The target was peptide deformylase from Bacillota.

Target sequence: MAVRNILNKSDETLHKVCRPVEKFDEKLWTWLDDMKETLAQANGVGLAAPQVAILRRFCIIDVGDGNVYELINPEITWKSEETQRVLEGCLSCPGQWGYVTRPMSVKFKAQDRNGEWYEMEVSELFAQAVCHETAHLDGHLFTEIVEEFVEVDEK

Starting minibinder sequence: PEERLEELYKILERYGSKELSERLVEAVRKIIENDTEEAEREAEEVMGLFQPKFRPVVRVRVEIVLQSQ

The two are predicted to dock like this:
Amino acid sequence: MAVRNILNKSDETLHKVCRPVEKFDEKLWTWLDDMKETLAQANGVGLAAPQVAILRRFCIIDVGDGNVYELINPEITWKSEETQRVLEGCLSCPGQWGYVTRPMSVKFKAQDRNGEWYEMEVSELFAQAVCHETAHLDGHLFTEIVEEFVEVDEK
Amino acid sequence: PEERLEELYKILERYGSKELSERLVEAVRKIIENDTEEAEREAEEVMGLFQPKFRPVVRVRVEIVLQSQ
Repeated sequence: MAVRNILNKSDETLHKVCRPVEKFDEKLWTWLDDMKETLAQANGVGLAAPQVAILRRFCIIDVGDGNVYELINPEITWKSEETQRVLEGCLSCPGQWGYVTRPMSVKFKAQDRNGEWYEMEVSELFAQAVCHETAHLDGHLFTEIVEEFVEVDEK
Repeated sequence: PEERLEELYKILERYGSKELSERLVEAVRKIIENDTEEAEREAEEVMGLFQPKFRPVVRVRVEIVLQSQ
């Protein structure tokens, strides 16, 4: 289990579309475990595989409820009409914070590390995170849809 | 400043407990009233009680309020 380097927004890798995960094996499990350690060290809420130079469709989300969710081959299947205007940052965009409009709730399906499909309906922070991380898998950064950047001092 | 502090309180409850949110808002109020080293240290201490994953966004929310005074 090893911490991986998080790519900066300037890296062209972050604009590529990721390919599906087809093999649910030790390589995938090592990637997931490494990403969990990387996310924890960075004190983040979510991390997508392309941020650590892995062009496969998976991400992890830790919203502080005691679980670290593995979203492999995720697909958002429904978005609420109700929205939330929320402050976002990104581990690949250090020092950049901005307001983004996201669905209040989403339903998604994804696979766990053993390839078993599951579904969830999530709201607020979790819904925000699902939208943010799945956009990474399609090569999109949150900065593309920021309505208003905020300036803050980094400490 | 009381309107912004009330908004901050509601936002902070998203990331921490009611008690933590109240403590941080009070620390921020003290900075707004009189920006001393002690007041800033108290705010830093309270922010450190939030889960590490939320500390960055909590810090940004506090800075937004302080910059808007």

Every structure and outcome described here was a computed prediction, and none was measured in a laboratory.

## Variant 1: positions 52, 53 and 59

The binder received Pro52Gln, Lys53Thr and Arg59Tyr. Pro52 and Lys53 had rested against the target's Asn43, with the lysine also touching Gly64 and forming a salt bridge to Asp62. Arg59 had no regular partner.

The variant scored far below the starting design and could not be placed reliably on the target. Threonine, short and uncharged, could not replace the salt bridge, though any of the substitutions might have contributed.

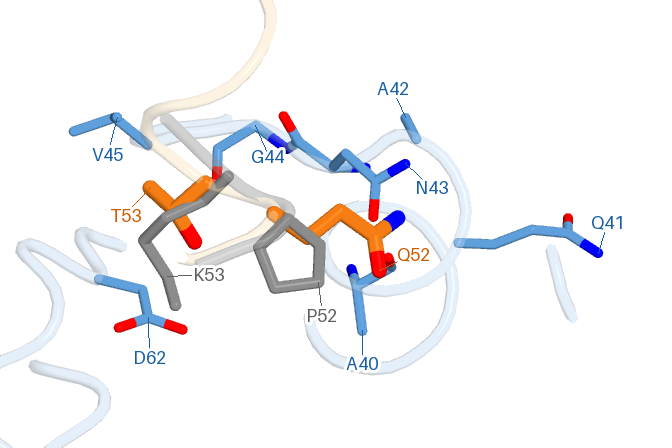
Lys53Thr and Pro52Gln are overlaid on the earlier pose, with old side chains gray, new ones orange and target residues, including Asn43 and Asp62, blue. Only one of the repeated predictions is pictured each time, with dashes for its possible hydrogen bonds; the text goes by what most predictions agree on, which may be fewer bonds.

## Variant 2: positions 53 and 54

Lys53Leu removed the same charge, while Phe54His replaced a ring nestled against the target's Val45, Val63 and Leu125.

This pair scored far below the start, and its binding position was uncertain. Plausibly both were mismatches, offering a hydrocarbon to an acid and a polar ring to a hydrophobic patch.

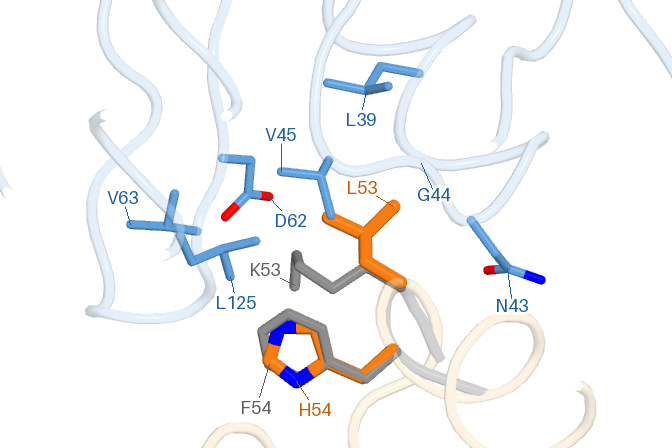
Lys53Leu and Phe54His are superimposed on the earlier pose near target Val45, Asp62, Val63 and Leu125.

## Variant 3: positions 14, 51 and 67

Arg14Gln, Gln51Asn and Gln67Asp each shortened a hydrogen-bonding side chain. Arg14 had bonded to the target's Gln84 and touched Glu124. The binder's Gln51 and Gln67 had reached the target backbone at Gly64 and Glu151, respectively.

The combination scored far below the start, with no dependable placement. The shorter side chains may have fallen short of their partners, but their effects could not be separated.

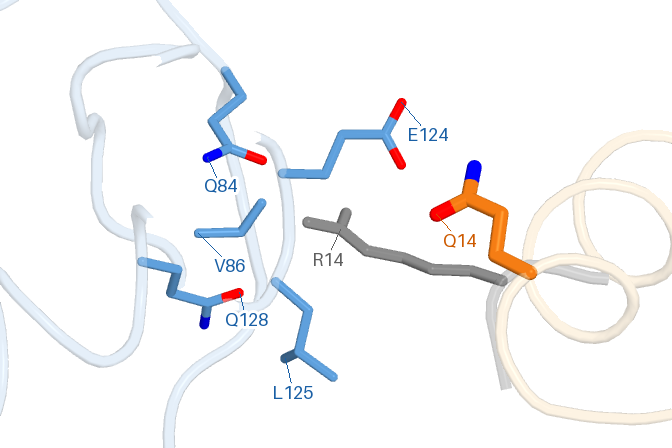
Arg14Gln is laid onto the earlier pose beside target Gln84, Glu124 and Gln128.

## Variant 4: position 51

Gln51Leu alone replaced the binder loop residue that had hydrogen-bonded to the backbone of target Gly64.

It scored below the start, and no convincing arrangement of the complex emerged. Leucine's side chain cannot form hydrogen bonds, so the glutamine amide had probably helped to position the loop.

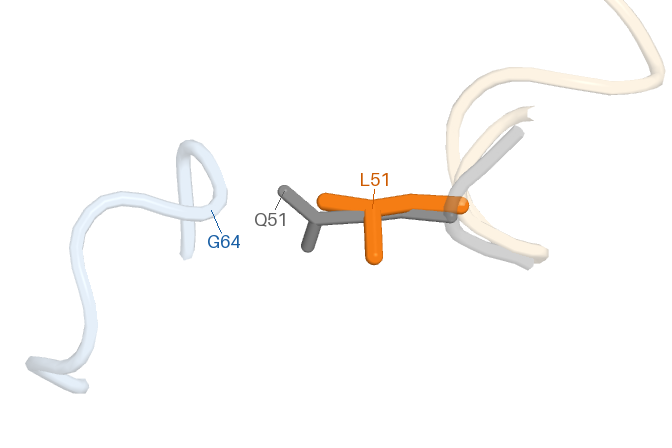
Gln51Leu is shown with target Gly64.

## Variant 5: positions 31 and 64

Ile31Val was paired with Ile64Glu. Ile31, in the second helix, had made no consistent target contact, whereas Ile64, in the fourth, had leaned on target Val150.

The variant scored above the start and became the running best. Glu64 lay against target Tyr99 and hydrogen-bonded to it, while binder Val60 picked up Val150 and contacts shifted around binder Lys53 and Phe54. A carboxylate suits a tyrosine hydroxyl, which may have helped, although neither substitution was tested alone.

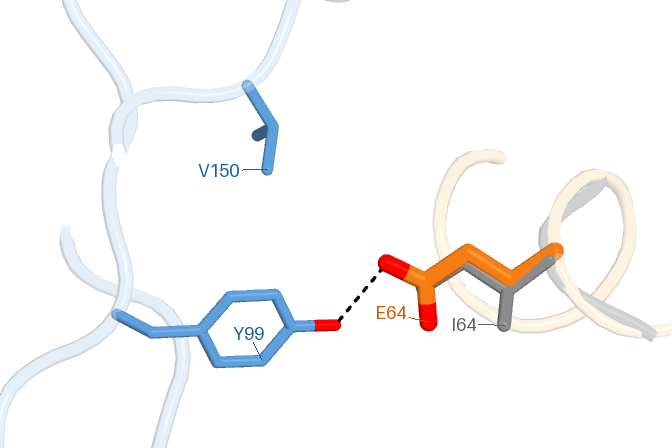
Ile64Glu appears near target Tyr99 and Val150, with the old binder laid onto the new pose.

## Variant 6: position 54

Phe54Tyr added a hydroxyl to a ring that, in the running best, sat against target Leu125.

The result scored below the running best. Tyr54 touched the target's Val45 and Leu125 and hydrogen-bonded to the backbone of Val63, so the contacts did not explain the decline. Perhaps drawing a hydroxyl out of water cost more than the bond returned.

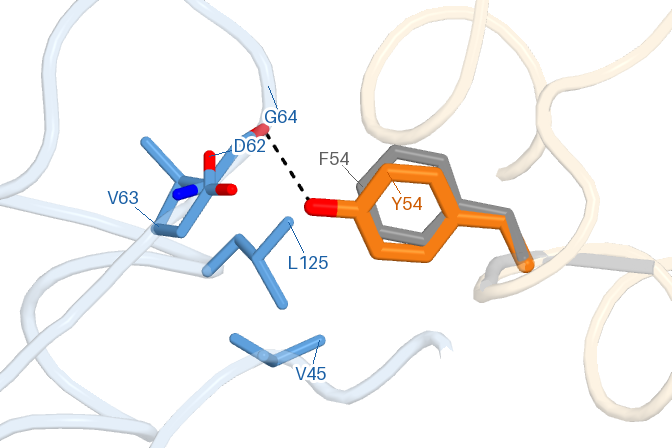
Phe54Tyr is shown among target Val45, Val63 and Leu125.

## Variant 7: positions 59 and 61

Arg59Phe and Arg61Phe exchanged positive charges for aromatic rings. Arg59 had lain against the similarly charged target Lys155, and Arg61 had touched and hydrogen-bonded to target Tyr99.

Together they scored below the running best. Phe59 met the target's Val152, and Phe61 met its Leu87 and Tyr99. The hydrogen bond from position 61 was gone, but the cost could also have come from leaving large hydrophobic rings partly exposed to water.

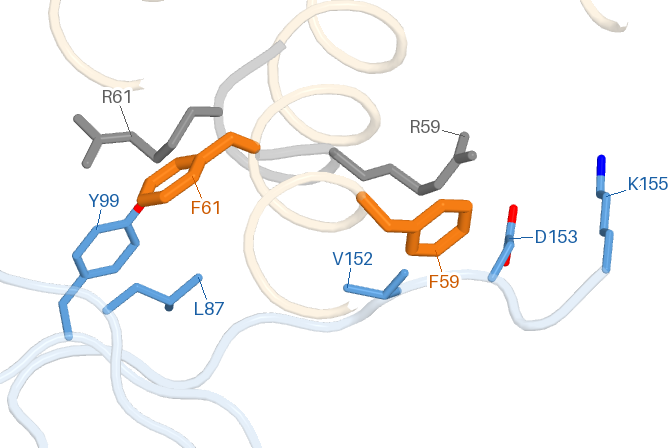
Arg61Phe and Arg59Phe are drawn with target Leu87, Tyr99, Val152 and Lys155.

## Variant 8: position 61

Arg61His changed only the arginine that had bonded to target Tyr99.

Scoring above the running best, it was carried forward. His61 rested against the target's Leu87 and Tyr99 without that hydrogen bond, which was evidently dispensable. Elsewhere, binder Arg14 gained a bond to target Gln128, and binder Val60 reached target Trp97. A compact, polar ring may have suited this partly hydrophobic surface better than a long, charged chain.

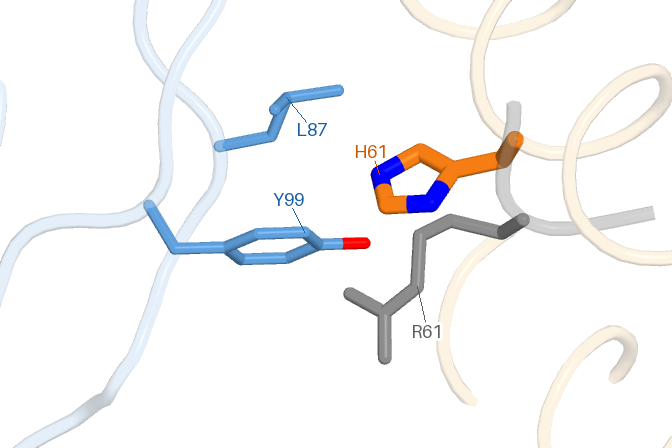
Arg61His is shown beside target Leu87 and Tyr99.

## Variant 9: position 54

Phe54Leu put a smaller hydrophobic side chain in place of the ring touching the target's Val45 and Leu125.

This single substitution scored far below the running best. Leu54 only grazed those residues, suggesting that the patch needed the reach and broad face of phenylalanine as well as its hydrophobicity.

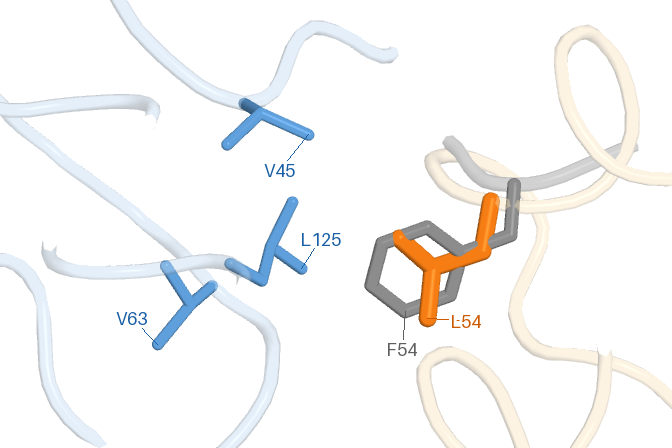
Phe54Leu appears with target Val45, Val63 and Leu125.

## Variant 10: positions 53 and 59

Lys53Tyr came with Arg59Gln. Lys53 had contacted the target's Asn43 and Gly44 and paired with the charge of Asp62, while binder Arg59 had merely brushed target Lys155.

The variant scored far below the running best and found no reliable position on the target. Loss of the salt bridge was the likelier cause, consistent with the threonine and leucine results, although Lys53 was never changed alone.

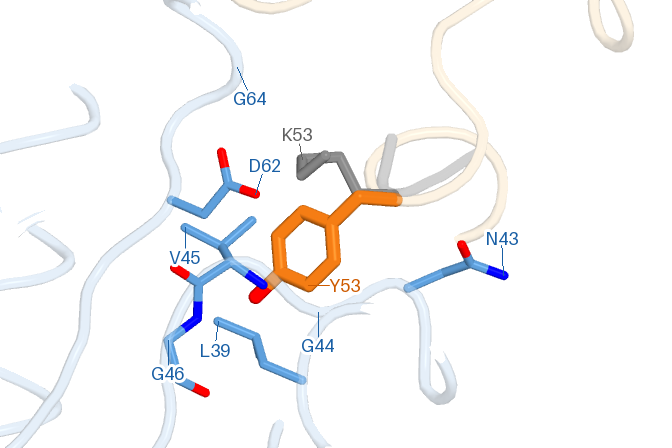
Lys53Tyr is overlaid on the earlier pose near target Asn43, Gly44 and Asp62.

## Variant 11: positions 18 and 67

Lys18Pro and Gln67Lys altered binder residues that had no lasting target contact in the running best.

The pair scored above that design and replaced it. Lys67 hydrogen-bonded to the backbone of target Glu151, while Pro18 stayed out of the interface. A positive charge probably suited this acidic stretch of the target, though proline might also have steadied the beginning of the binder's second helix.

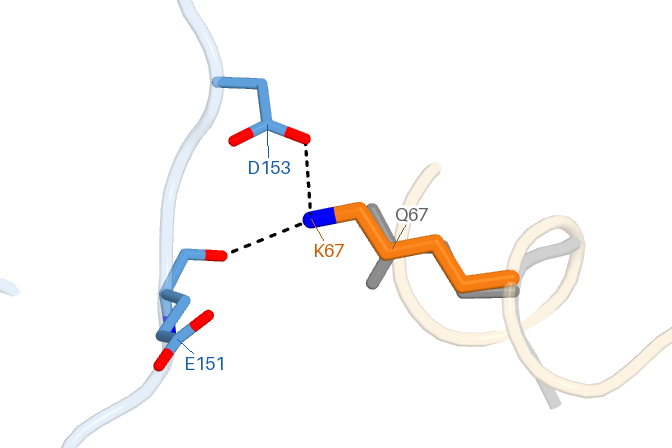
Gln67Lys is drawn beside target Glu151 and Asp153.

## Variant 12: position 54

Phe54Leu was tried in the new running best, where the ring still lay against the target's Val45 and Leu125.

Again it scored far below its parent, with leucine making only faint contact. The repeat strengthened the inference that leucine was too small for this patch.

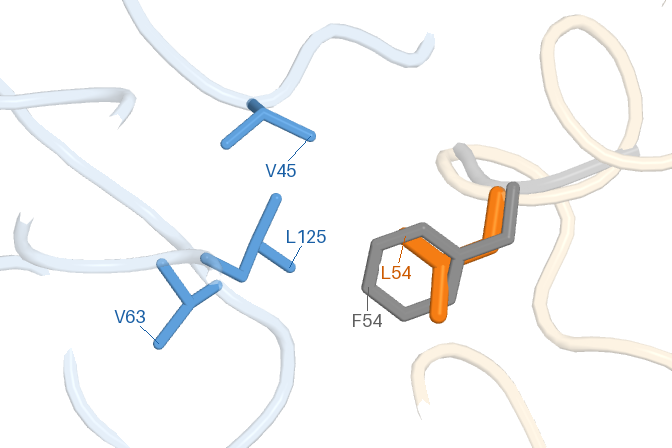
Phe54Leu is shown near target Val45, Val63 and Leu125.

## Variant 13: positions 22, 63 and 64

Glu22Gln, Glu63Gln and Glu64Ile each removed a negative charge, the last restoring the original isoleucine. Glu22 had no regular partner, and Glu63 had skimmed the target's Val152 and Asp153. Glu64 had touched the target's Tyr99 and Val150, hydrogen-bonding to the tyrosine.

The variant scored above the running best, and all three substitutions were kept. Gln63 settled against target Asp153 and bonded to its backbone, Ile64 retained only Val150, and Gln22 remained uninvolved. Binder His61 lost touch with target Tyr99. Less repulsion from the target's acidic end was a plausible reason for the gain. Position 64 had now changed in opposite directions in improved variants, always with other substitutions, so its own preference remained unresolved.

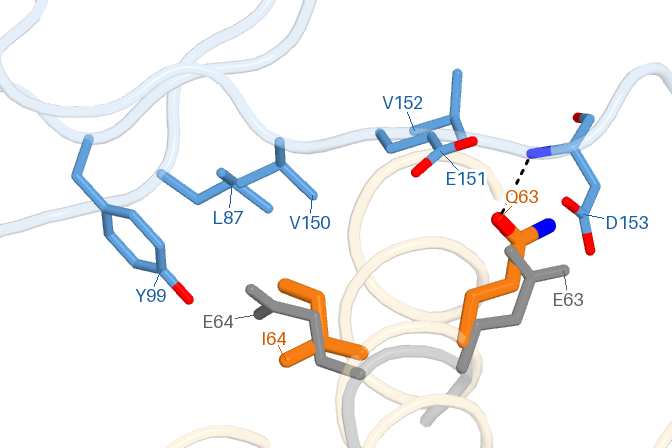
Glu64Ile and Glu63Gln appear with target Tyr99, Val150, Val152 and Asp153.

## Variant 14: positions 52 and 60

Pro52Glu and Val60Thr made two binder positions more polar. Pro52 had touched target Asn43, and Val60 had sat among the target's Leu87, Trp97 and Val152.

The design scored below the running best. Both new residues kept the same neighbors, so contacts alone gave no explanation. Threonine's hydroxyl may have been unfavorable in hydrophobic surroundings, or proline's rigidity may have mattered at the start of the fourth helix.

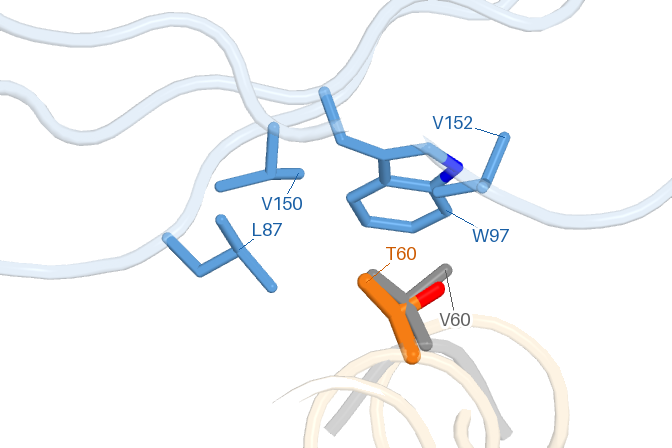
Val60Thr is shown among target Leu87, Trp97, Val150 and Val152.

## Variant 15: positions 54 and 57

Phe54Gln was combined with Val57Ile. The phenylalanine had covered the target's Val45 and Leu125, and the valine had met its Leu87 and Trp97.

This combination scored far below the running best. Ile57 preserved the valine's contacts, but Gln54 scarcely reached the target's Val63 and Leu125. Loss of the ring probably dominated, despite added contacts from binder Arg14.

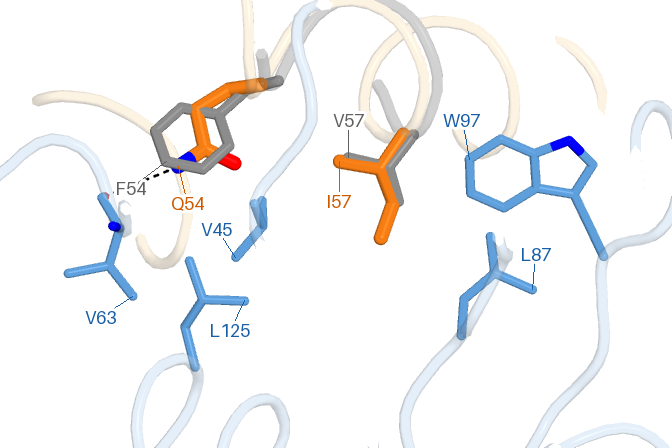
Phe54Gln and Val57Ile are drawn with target Val45, Val63, Leu87, Trp97 and Leu125.

## Variant 16: positions 21 and 22

Ser21Ala and Gln22Arg changed residues in the binder's second helix that had made no persistent target contact.

The variant scored about level with the running best and was not adopted. Neither new side chain engaged the target, which probably accounted for the tolerance.

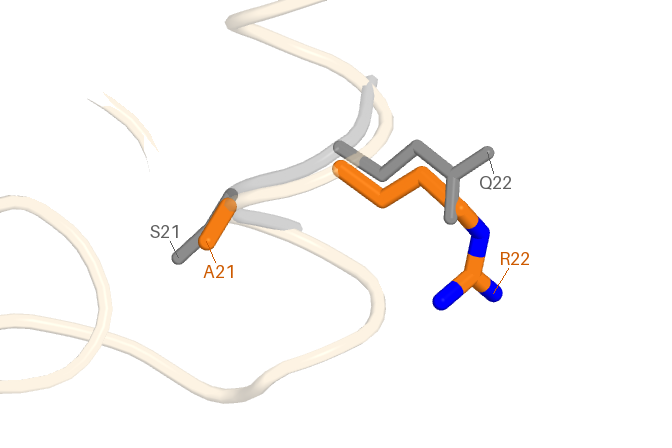
Ser21Ala and Gln22Arg are shown with no target residue near enough to draw.

## Variant 17: position 14

Arg14Leu replaced the arginine in the binder's first helix that had hydrogen-bonded to the target's Gln84 and Gln128.

It scored below the running best. Leu14 lost those bonds and only brushed target Glu124. Together with the earlier variant containing Arg14Gln, this suggested that the site called for both length and hydrogen-bond donors.

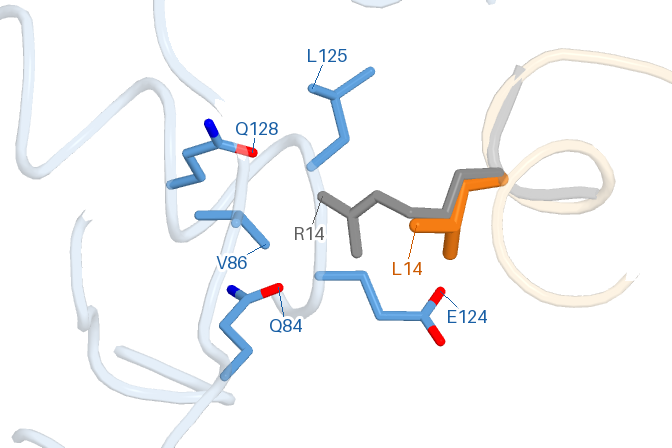
Arg14Leu appears beside target Gln84, Glu124 and Gln128.

## Variant 18: positions 54, 63 and 64

Phe54Val, Gln63Glu and Ile64Met were made together. On the target, the phenylalanine had contacted Val45 and Leu125, the glutamine had bonded to the backbone of Asp153, and the isoleucine had touched Val150.

The variant scored far below the running best. Met64 kept its predecessor's contact, but Val54 had no stable partner and Glu63 hardly met the target's Val152 and Asp153. The missing ring was probably a major cost, possibly compounded by renewed charge repulsion.

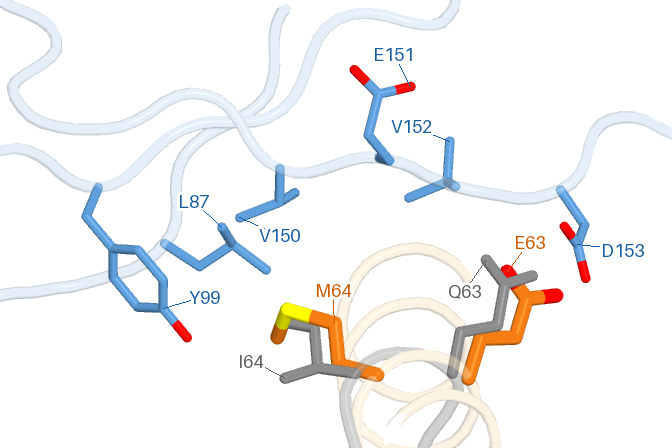
Ile64Met and Gln63Glu are shown near target Val150, Val152 and Asp153.

## The overall best and what the target favored

Variant 13 was the overall best, scoring far above the starting design with a confidently predicted interface. It carried Lys18Pro, Glu22Gln, Ile31Val, Arg61His, Glu63Gln and Gln67Lys, while position 64 had returned to isoleucine.

Final sequence: PEERLEELYKILERYGSPELSQRLVEAVRKVIENDTEEAEREAEEVMGLFQPKFRPVVRVHVQIVLKSQ

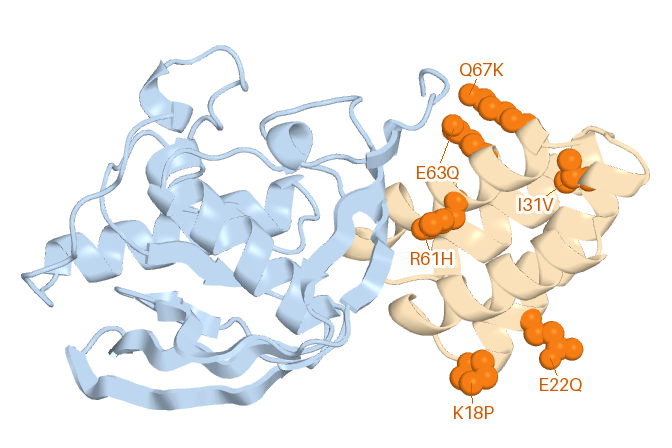
The whole final complex is shown with the target pale blue, the binder pale orange and side chains that differ from the start as orange spheres.

The predictions favored an interface carried mainly by the binder's fourth helix. The clearest preference was for phenylalanine at position 54, against the target's Val45 and Leu125, since every variant with a smaller or more polar residue there scored lower. Binder Pro56, Val57 and Val60 formed a compact hydrophobic face over the target patch of Leu87, Trp97 and Val152. Next to that face, histidine was preferred to arginine at position 61, while position 64 accommodated either isoleucine or glutamate.

Around this core, the favored designs used polar side chains long enough to reach their partners. Binder Lys53 paired with target Asp62, binder Arg14 bonded to target Gln84 and Gln128, and binder Gln51 reached the target backbone at Gly64. Facing the target's acidic end, the best design offered a neutral Gln63 and a positive Lys67, which bonded to the backbone of target Glu151 and formed a salt bridge with Asp153. The evidence for binder positions 53, 57, 60, 63, 64 and 67 came only from combined substitutions, and Pro56 was never varied.

For predicted binding, the changes to avoid were shrinking the Phe54 ring or making it polar, and replacing Arg14 or Gln51 with a hydrocarbon side chain. With less certainty, the predictions also argued against removing the charge of Lys53, making positions 52 and 60 polar together, and placing an acid at position 63 beside target Asp153.